Engineer: This site on the BsuPI domain-containing protein, an intracellular proteinase inhibitor from Bacteroidota, mixes acidic side chains, hydrophobic patches and exposed backbone. How does a helical minibinder make up for the water it strips from those polar groups?

The target sequence is MLLFSSYTVTAQRGYTEFETEDNMMVMYRWQRATFFKKDSDAVLNLRVTNQNETAVNWTYIVGFYEKGILVYQSEKNQLCFKPGQTRRGGLAGLRFSLEGMKQEDTEKEGFAWDFVTFDVEEVDSCN

The starting binder is QRSPLYQFKKRFFQENARRGPGMAARIARAFENGEYTESEAVRAYKSYLPIMERKEKARRKQQ

Analyst: It has to offer suitable charges and hydrogen bonds while fitting the surface. All structures and binding outcomes here are computed, with no experiment behind them.

Engineer: In helix 3, the binder's Ile51 packs on target Tyr65 and Asp114. Its Arg54 forms salt bridges with target Glu21 and Asp114, hydrogen-bonds to the Phe115 backbone, and lies against Phe115 and Phe118. How would binding shift with I51S+R54V?

Analyst: It would likely weaken greatly. No reliable pose emerges. Both side chains shrink and a positive charge disappears, so either mutation could be responsible.

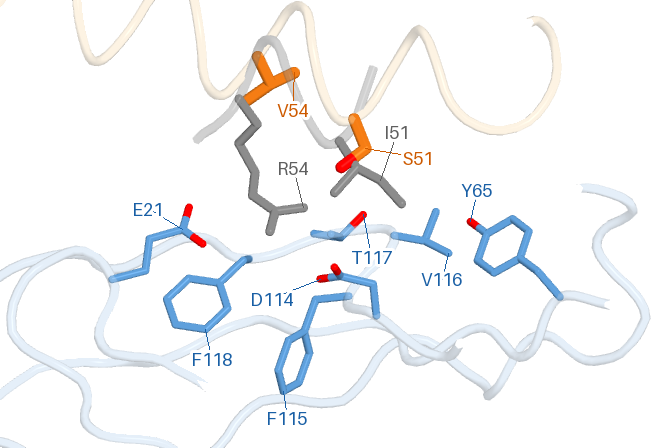
I51S+R54V overlaid on the starting pose near target Glu21, Tyr65 and Asp114, with old side chains gray, new ones orange and target residues blue. Dashes in these pictures mark polar contacts in a single prediction; a bond that most other predictions lack is treated as absent in the text.

Engineer: The binder's Arg26, in helix 2, hydrogen-bonds to the target's Phe111 backbone, and its Tyr48, in helix 3, rests on target Tyr65 and Gly68. Does R26E+Y48F bind less well than the running best?

Analyst: Yes, far less well in the prediction, with no dependable placement. Glutamate cannot donate that hydrogen bond and may repel target Glu109, though the lost tyrosine hydroxyl could also matter.

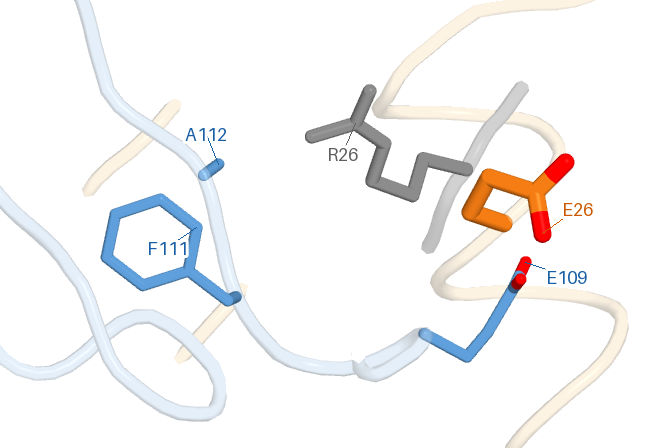
R26E overlaid on the starting pose beside target Glu109, Phe111 and Ala112.

Engineer: On helix 3, binder Glu40 pairs with target Lys67, and binder Ala58 touches target Glu21. Does E40P+A58G weaken binding?

Analyst: Yes, severely, the model suggests, and the pose becomes uncertain. Proline removes the charge, and both new residues tend to destabilize helices.

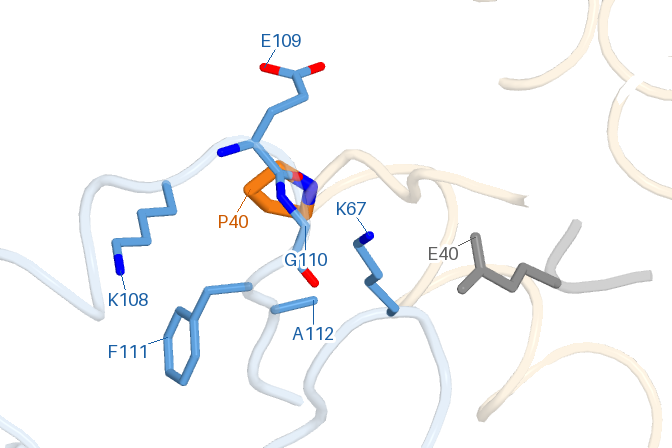
E40P overlaid on the starting pose near target Lys67 and Glu109.

Engineer: In that helix, binder Val42 has no steady contact, while Lys55 bridges to target Glu19 and Asp114. What would V42T+K55R do?

Analyst: Binding would likely weaken. Arg55 keeps those bridges and adds target Glu21, and Thr42 stays clear, but binder Met23 and Tyr48 lose their packing. The extra ion pair apparently fails to compensate.

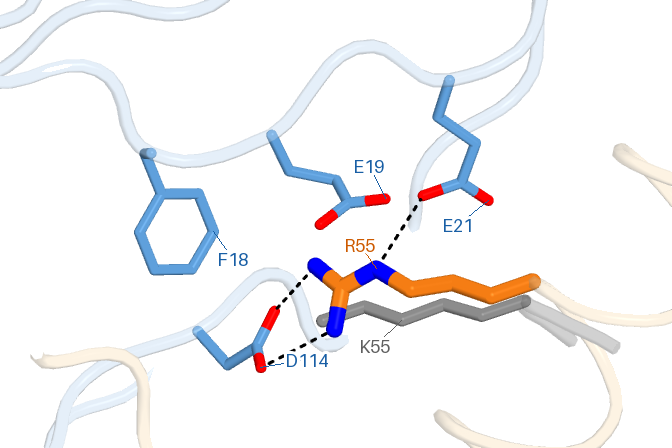
K55R with target Glu19, Glu21 and Asp114.

Engineer: Binder Arg26 holds the target's Phe111 backbone, and Arg54 its Glu21 and Asp114. Does R26E+R54L bind less well than the running best?

Analyst: Yes, predicted binding is much poorer, without a credible pose. Removing both positive charges and adding a negative one probably suits this acidic surface badly.

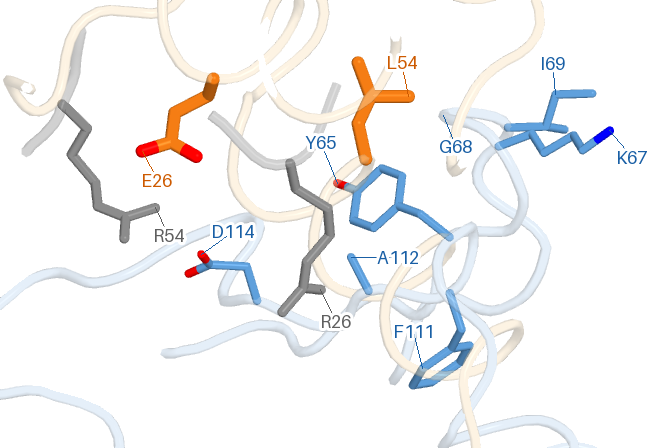
R26E+R54L overlaid on the starting pose near target Tyr65, Phe111 and Asp114.

Engineer: Like Arg26 at target Phe111, the binder's Arg43 in helix 3 bonds to backbone, at target Lys67, and it also leans on Ile69. Does R26A+R43Q weaken binding?

Analyst: Yes, it is expected to. The binder shifts, Ala26 only grazes target Lys67, Glu109 and Gly110, and Gln43 has no lasting contact. Binder Met23 leaves target Asp114 for Lys67 and Gly68. The lost backbone bonds may have helped fix the orientation.

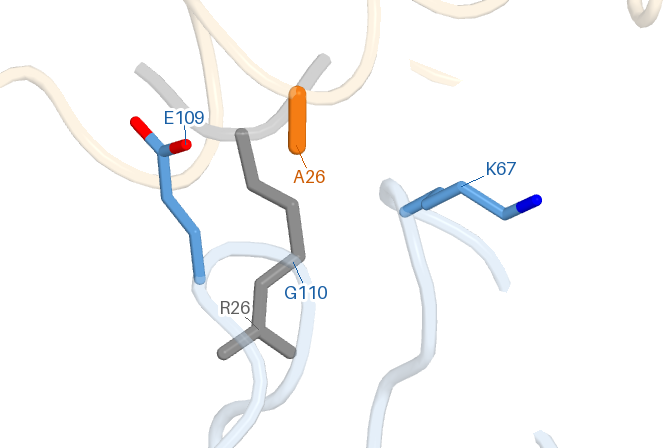
R26A near target Lys67, Glu109 and Gly110, with the old binder overlaid on the new pose.

Engineer: Binder Met23, in helix 2, packs on target Asp114, a partner of Arg54. How would binding respond to M23Q+R54Y?

Analyst: It would probably fall sharply, and the model finds no convincing arrangement. Tyrosine might suit the target's phenylalanines but cannot replace the salt bridges. Glutamine's share is unclear.

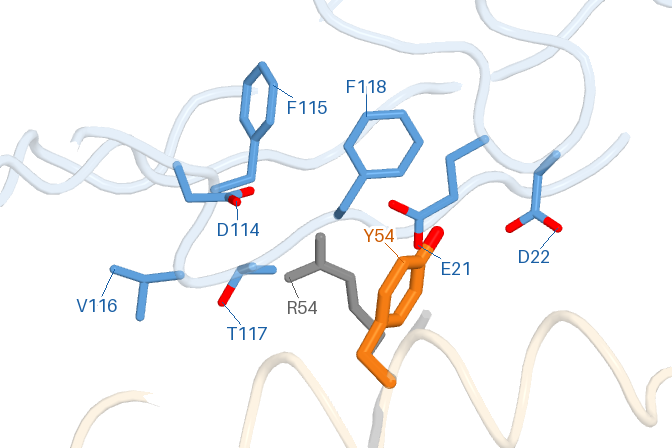
R54Y overlaid on the starting pose near target Glu21, Asp114 and Phe118.

Engineer: Binder Ile51 and Arg54 both meet target Asp114. Does I51K+R54Y bind less well than the running best?

Analyst: Yes, far less well by prediction, with the pose unresolved. A positive charge one helical turn away apparently cannot stand in for arginine, and lysine may itself fit poorly.

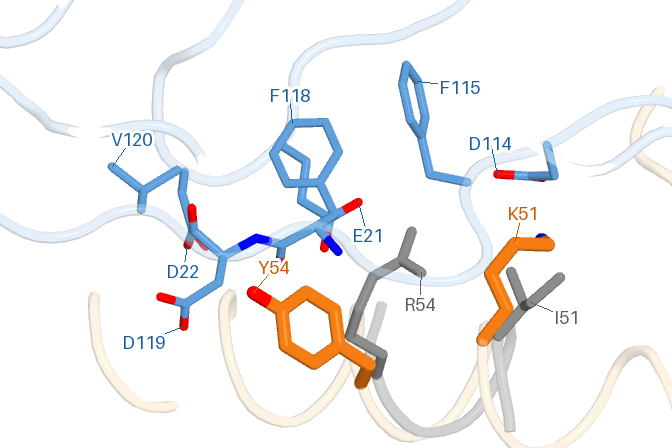
I51K+R54Y overlaid on the starting pose near target Glu21, Asp114 and Phe115.

Engineer: Binder Tyr48 covers target Tyr65 and Gly68, and Arg54 links target Glu21 and Asp114. Does Y48P+R54L weaken binding?

Analyst: Yes, the computed loss is large, and no trustworthy complex forms. Proline may kink helix 3, while leucine leaves the acids without that partner.

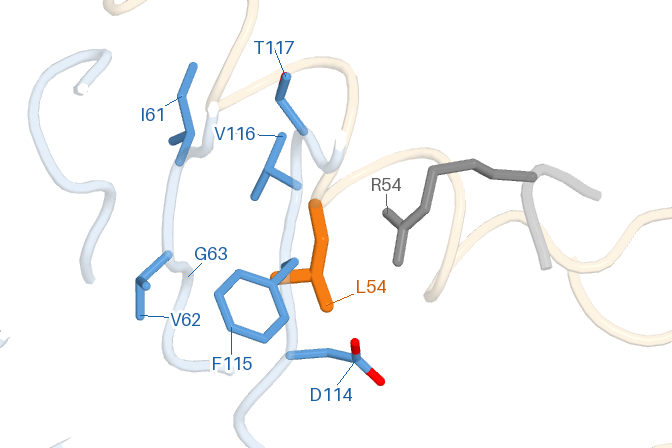
R54L overlaid on the starting pose near target Asp114, Phe115 and Val116.

Engineer: Binder Met23 sits against target Asp114, and Lys57, in helix 3, has no steady partner. How would binding shift with M23L+K57R?

Analyst: It would probably strengthen, so this becomes the running best. Leu23 only brushes target Ala112 and Asp114, and Arg57 remains unengaged. The contacts do not explain the gain.

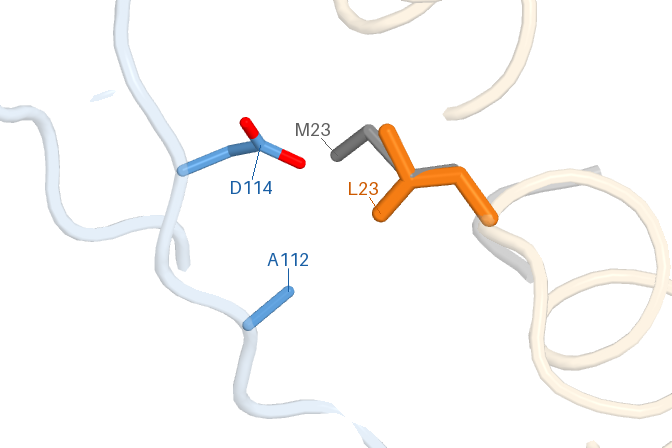
M23L beside target Ala112 and Asp114.

Engineer: Binder Arg43 touches the target's Lys67 backbone and Ile69, and Ala58 its Glu21. Does R43Q+A58E bind less well than the running best?

Analyst: No, about as well in the model, and it is not carried forward. Gln43 keeps Ile69, while Glu58 sits near the like charges of target Glu21 and Asp22. Binder Ser47 loses target Gly68, but helix 2 gains contacts with Tyr65, Gly68 and Glu109, perhaps balancing the costs.

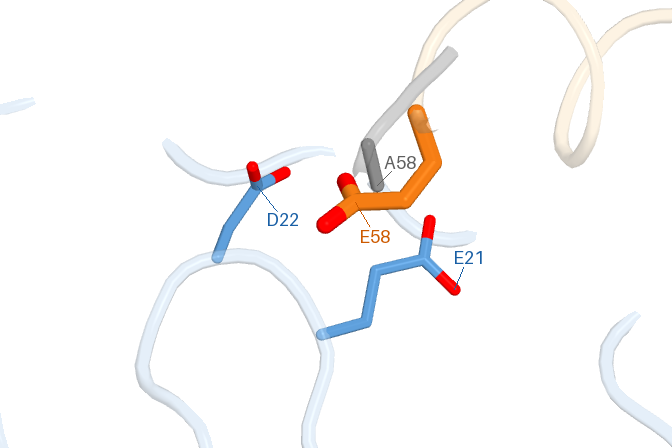
A58E beside target Glu21 and Asp22.

Engineer: Binder Ala30, in helix 2, skims target Glu109, and Ile51 packs on target Tyr65 and Asp114. Does A30M+I51V weaken binding?

Analyst: No, it is predicted to strengthen it, and both mutations join the running best. Met30 packs on target Lys67, while Val51 makes only light contact. Binder Leu23 gains target Tyr65, Ile27 gains Gly68, and Tyr36 bonds to the Lys67 backbone, although binder Arg29 loses its bridge to Glu109 and Ser47 its bond to Gly68. Growing one side chain and trimming another may seat helix 2 better.

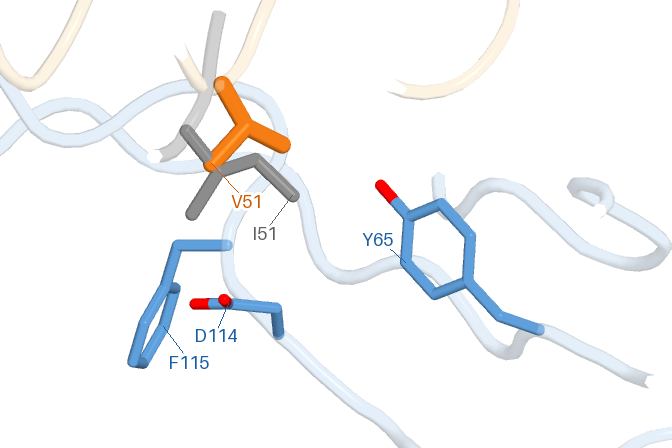
I51V near target Tyr65, Asp114 and Phe115.

Engineer: Binder Ala58 touches target Glu21. Late in helix 3, Lys61 now bridges to target Asp22 and Asp119 and bonds to the Val120 backbone. What would A58M+K61S do?

Analyst: Binding would likely weaken. Met58 still meets Glu21, but Ser61 hardly reaches Asp22. Losing lysine's charge and length is the likelier cause.

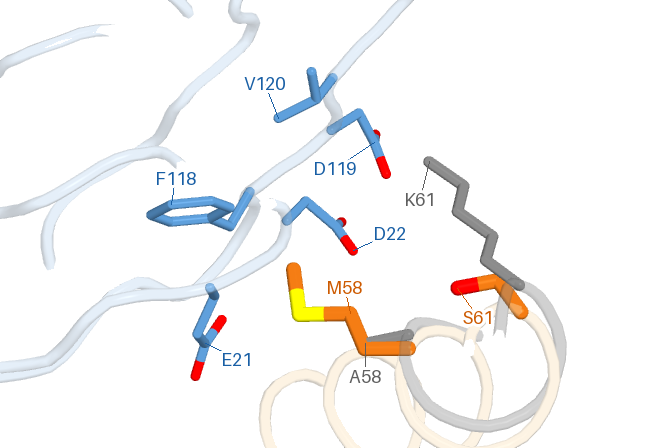
A58M+K61S near target Glu21, Asp22, Asp119 and Val120.

Engineer: Neither binder Lys9, in helix 1, nor Val42 steadily contacts the target. Does K9Q+V42T bind less well than the running best?

Analyst: No, it is predicted to bind better and becomes the running best. Both new residues stay off the interface, while binder Ala44 gains target Gly68. Any effect is presumably indirect. Thr42's presence here hints that K55R was the problem in the V42T+K55R mutant.

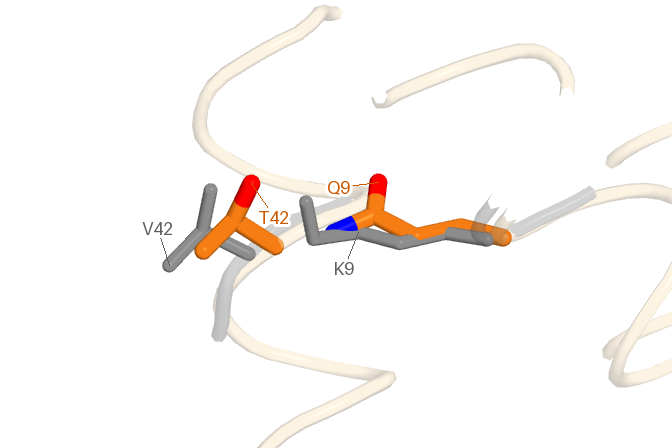
K9Q+V42T, with no target residue close enough to draw.

Engineer: Binder Arg26 now bonds to the backbone of target Glu109 and Phe111 and packs on Ala112, while Arg43 rests on target Ile69. Does R26Y+R43M weaken binding?

Analyst: Yes, according to the prediction. Met43 keeps Ile69, and Tyr26 lies against target Lys67, Glu109 and Gly110, but the backbone bonds vanish, as does binder Ala44's contact. Ring packing seems a poor substitute for arginine's hydrogen bonds.

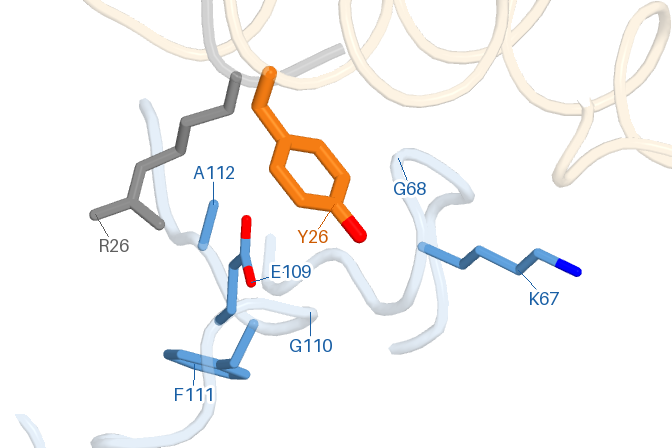
R26Y near target Lys67, Glu109, Gly110 and Phe111.

Engineer: The binder's loop residue Tyr36 packs on target Lys67 and bonds to its backbone. Arg54 now bridges to target Glu19 as well as Glu21 and Asp114. How would binding shift with Y36R+R54K?

Analyst: It would likely weaken drastically, with no settled pose. Lysine keeps the charge but lacks arginine's broad, flat array of donors. Arg36 may also repel Lys67, so the blame cannot be divided.

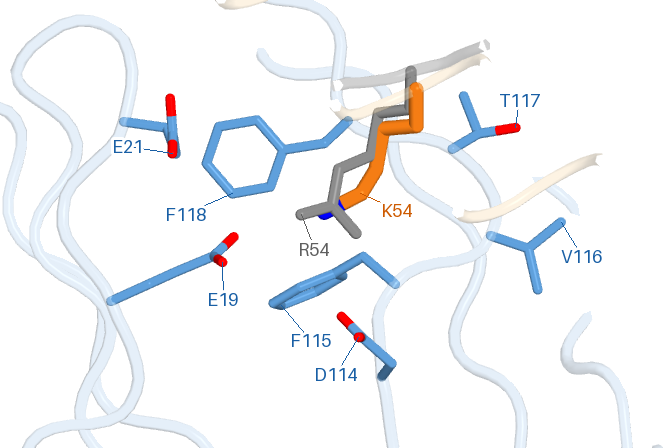
R54K overlaid on the running best's pose near target Glu19, Glu21 and Asp114.

Engineer: Binder Met30 packs on target Lys67 and Gly110, and Val51 lightly touches target Tyr65, Asp114 and Phe115. Does M30H+V51Y bind less well than the running best?

Analyst: Yes, less well in the model. Tyr51 gains a hydrogen bond to Asp114, but His30 keeps only Lys67, and binder Pro50 loses target Val116. The bulky tyrosine may push helix 3 outward.

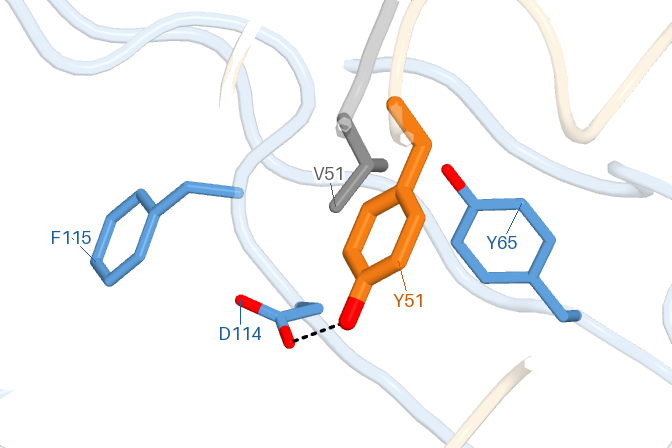
V51Y near target Tyr65, Asp114 and Phe115.

Engineer: Which design comes out best overall?

Analyst: The one carrying K9Q+M23L+A30M+V42T+I51V+K57R, whose predicted interface is confident and far better than the starting one.

Its sequence is QRSPLYQFQKRFFQENARRGPGLAARIARMFENGEYTESEATRAYKSYLPVMERKERARRKQQ

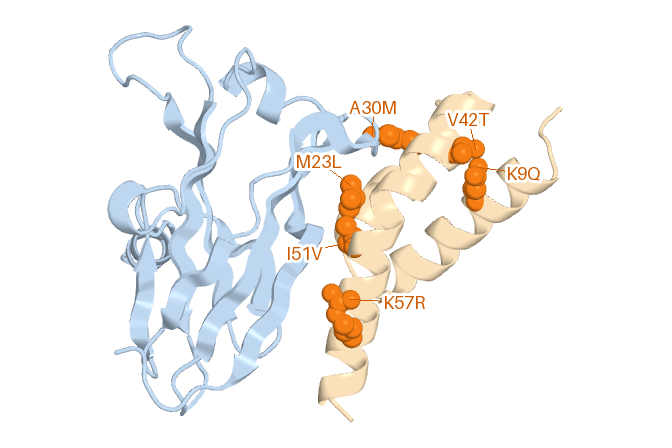
The final complex, with the target pale blue, the binder pale orange and the changed side chains as orange spheres.

Engineer: So what does this target want from a binder?

Analyst: The predictions favor positive side chains along helix 3, facing the target's acids: Arg54 at Glu19, Glu21 and Asp114, Lys55 at Glu19, and Lys61 at Asp22 and Asp119. They also favor binder Arg26 bonding to the target backbone at Glu109 and Phe111. Target Lys67 suits a surround of binder Met30, Tyr36 and acidic Glu40, while hydrophobic Leu23 and Ile27 cover target Tyr65 and Gly68. Binder position 51 seems to prefer a compact hydrophobic residue, whereas position 43 looks more forgiving.

The predictions argue against replacing Arg54 or Arg26, shortening Lys61, adding prolines to helix 3, or gaining a polar contact at the expense of packing elsewhere. Every mutant carries paired mutations, so each of these preferences remains an inference.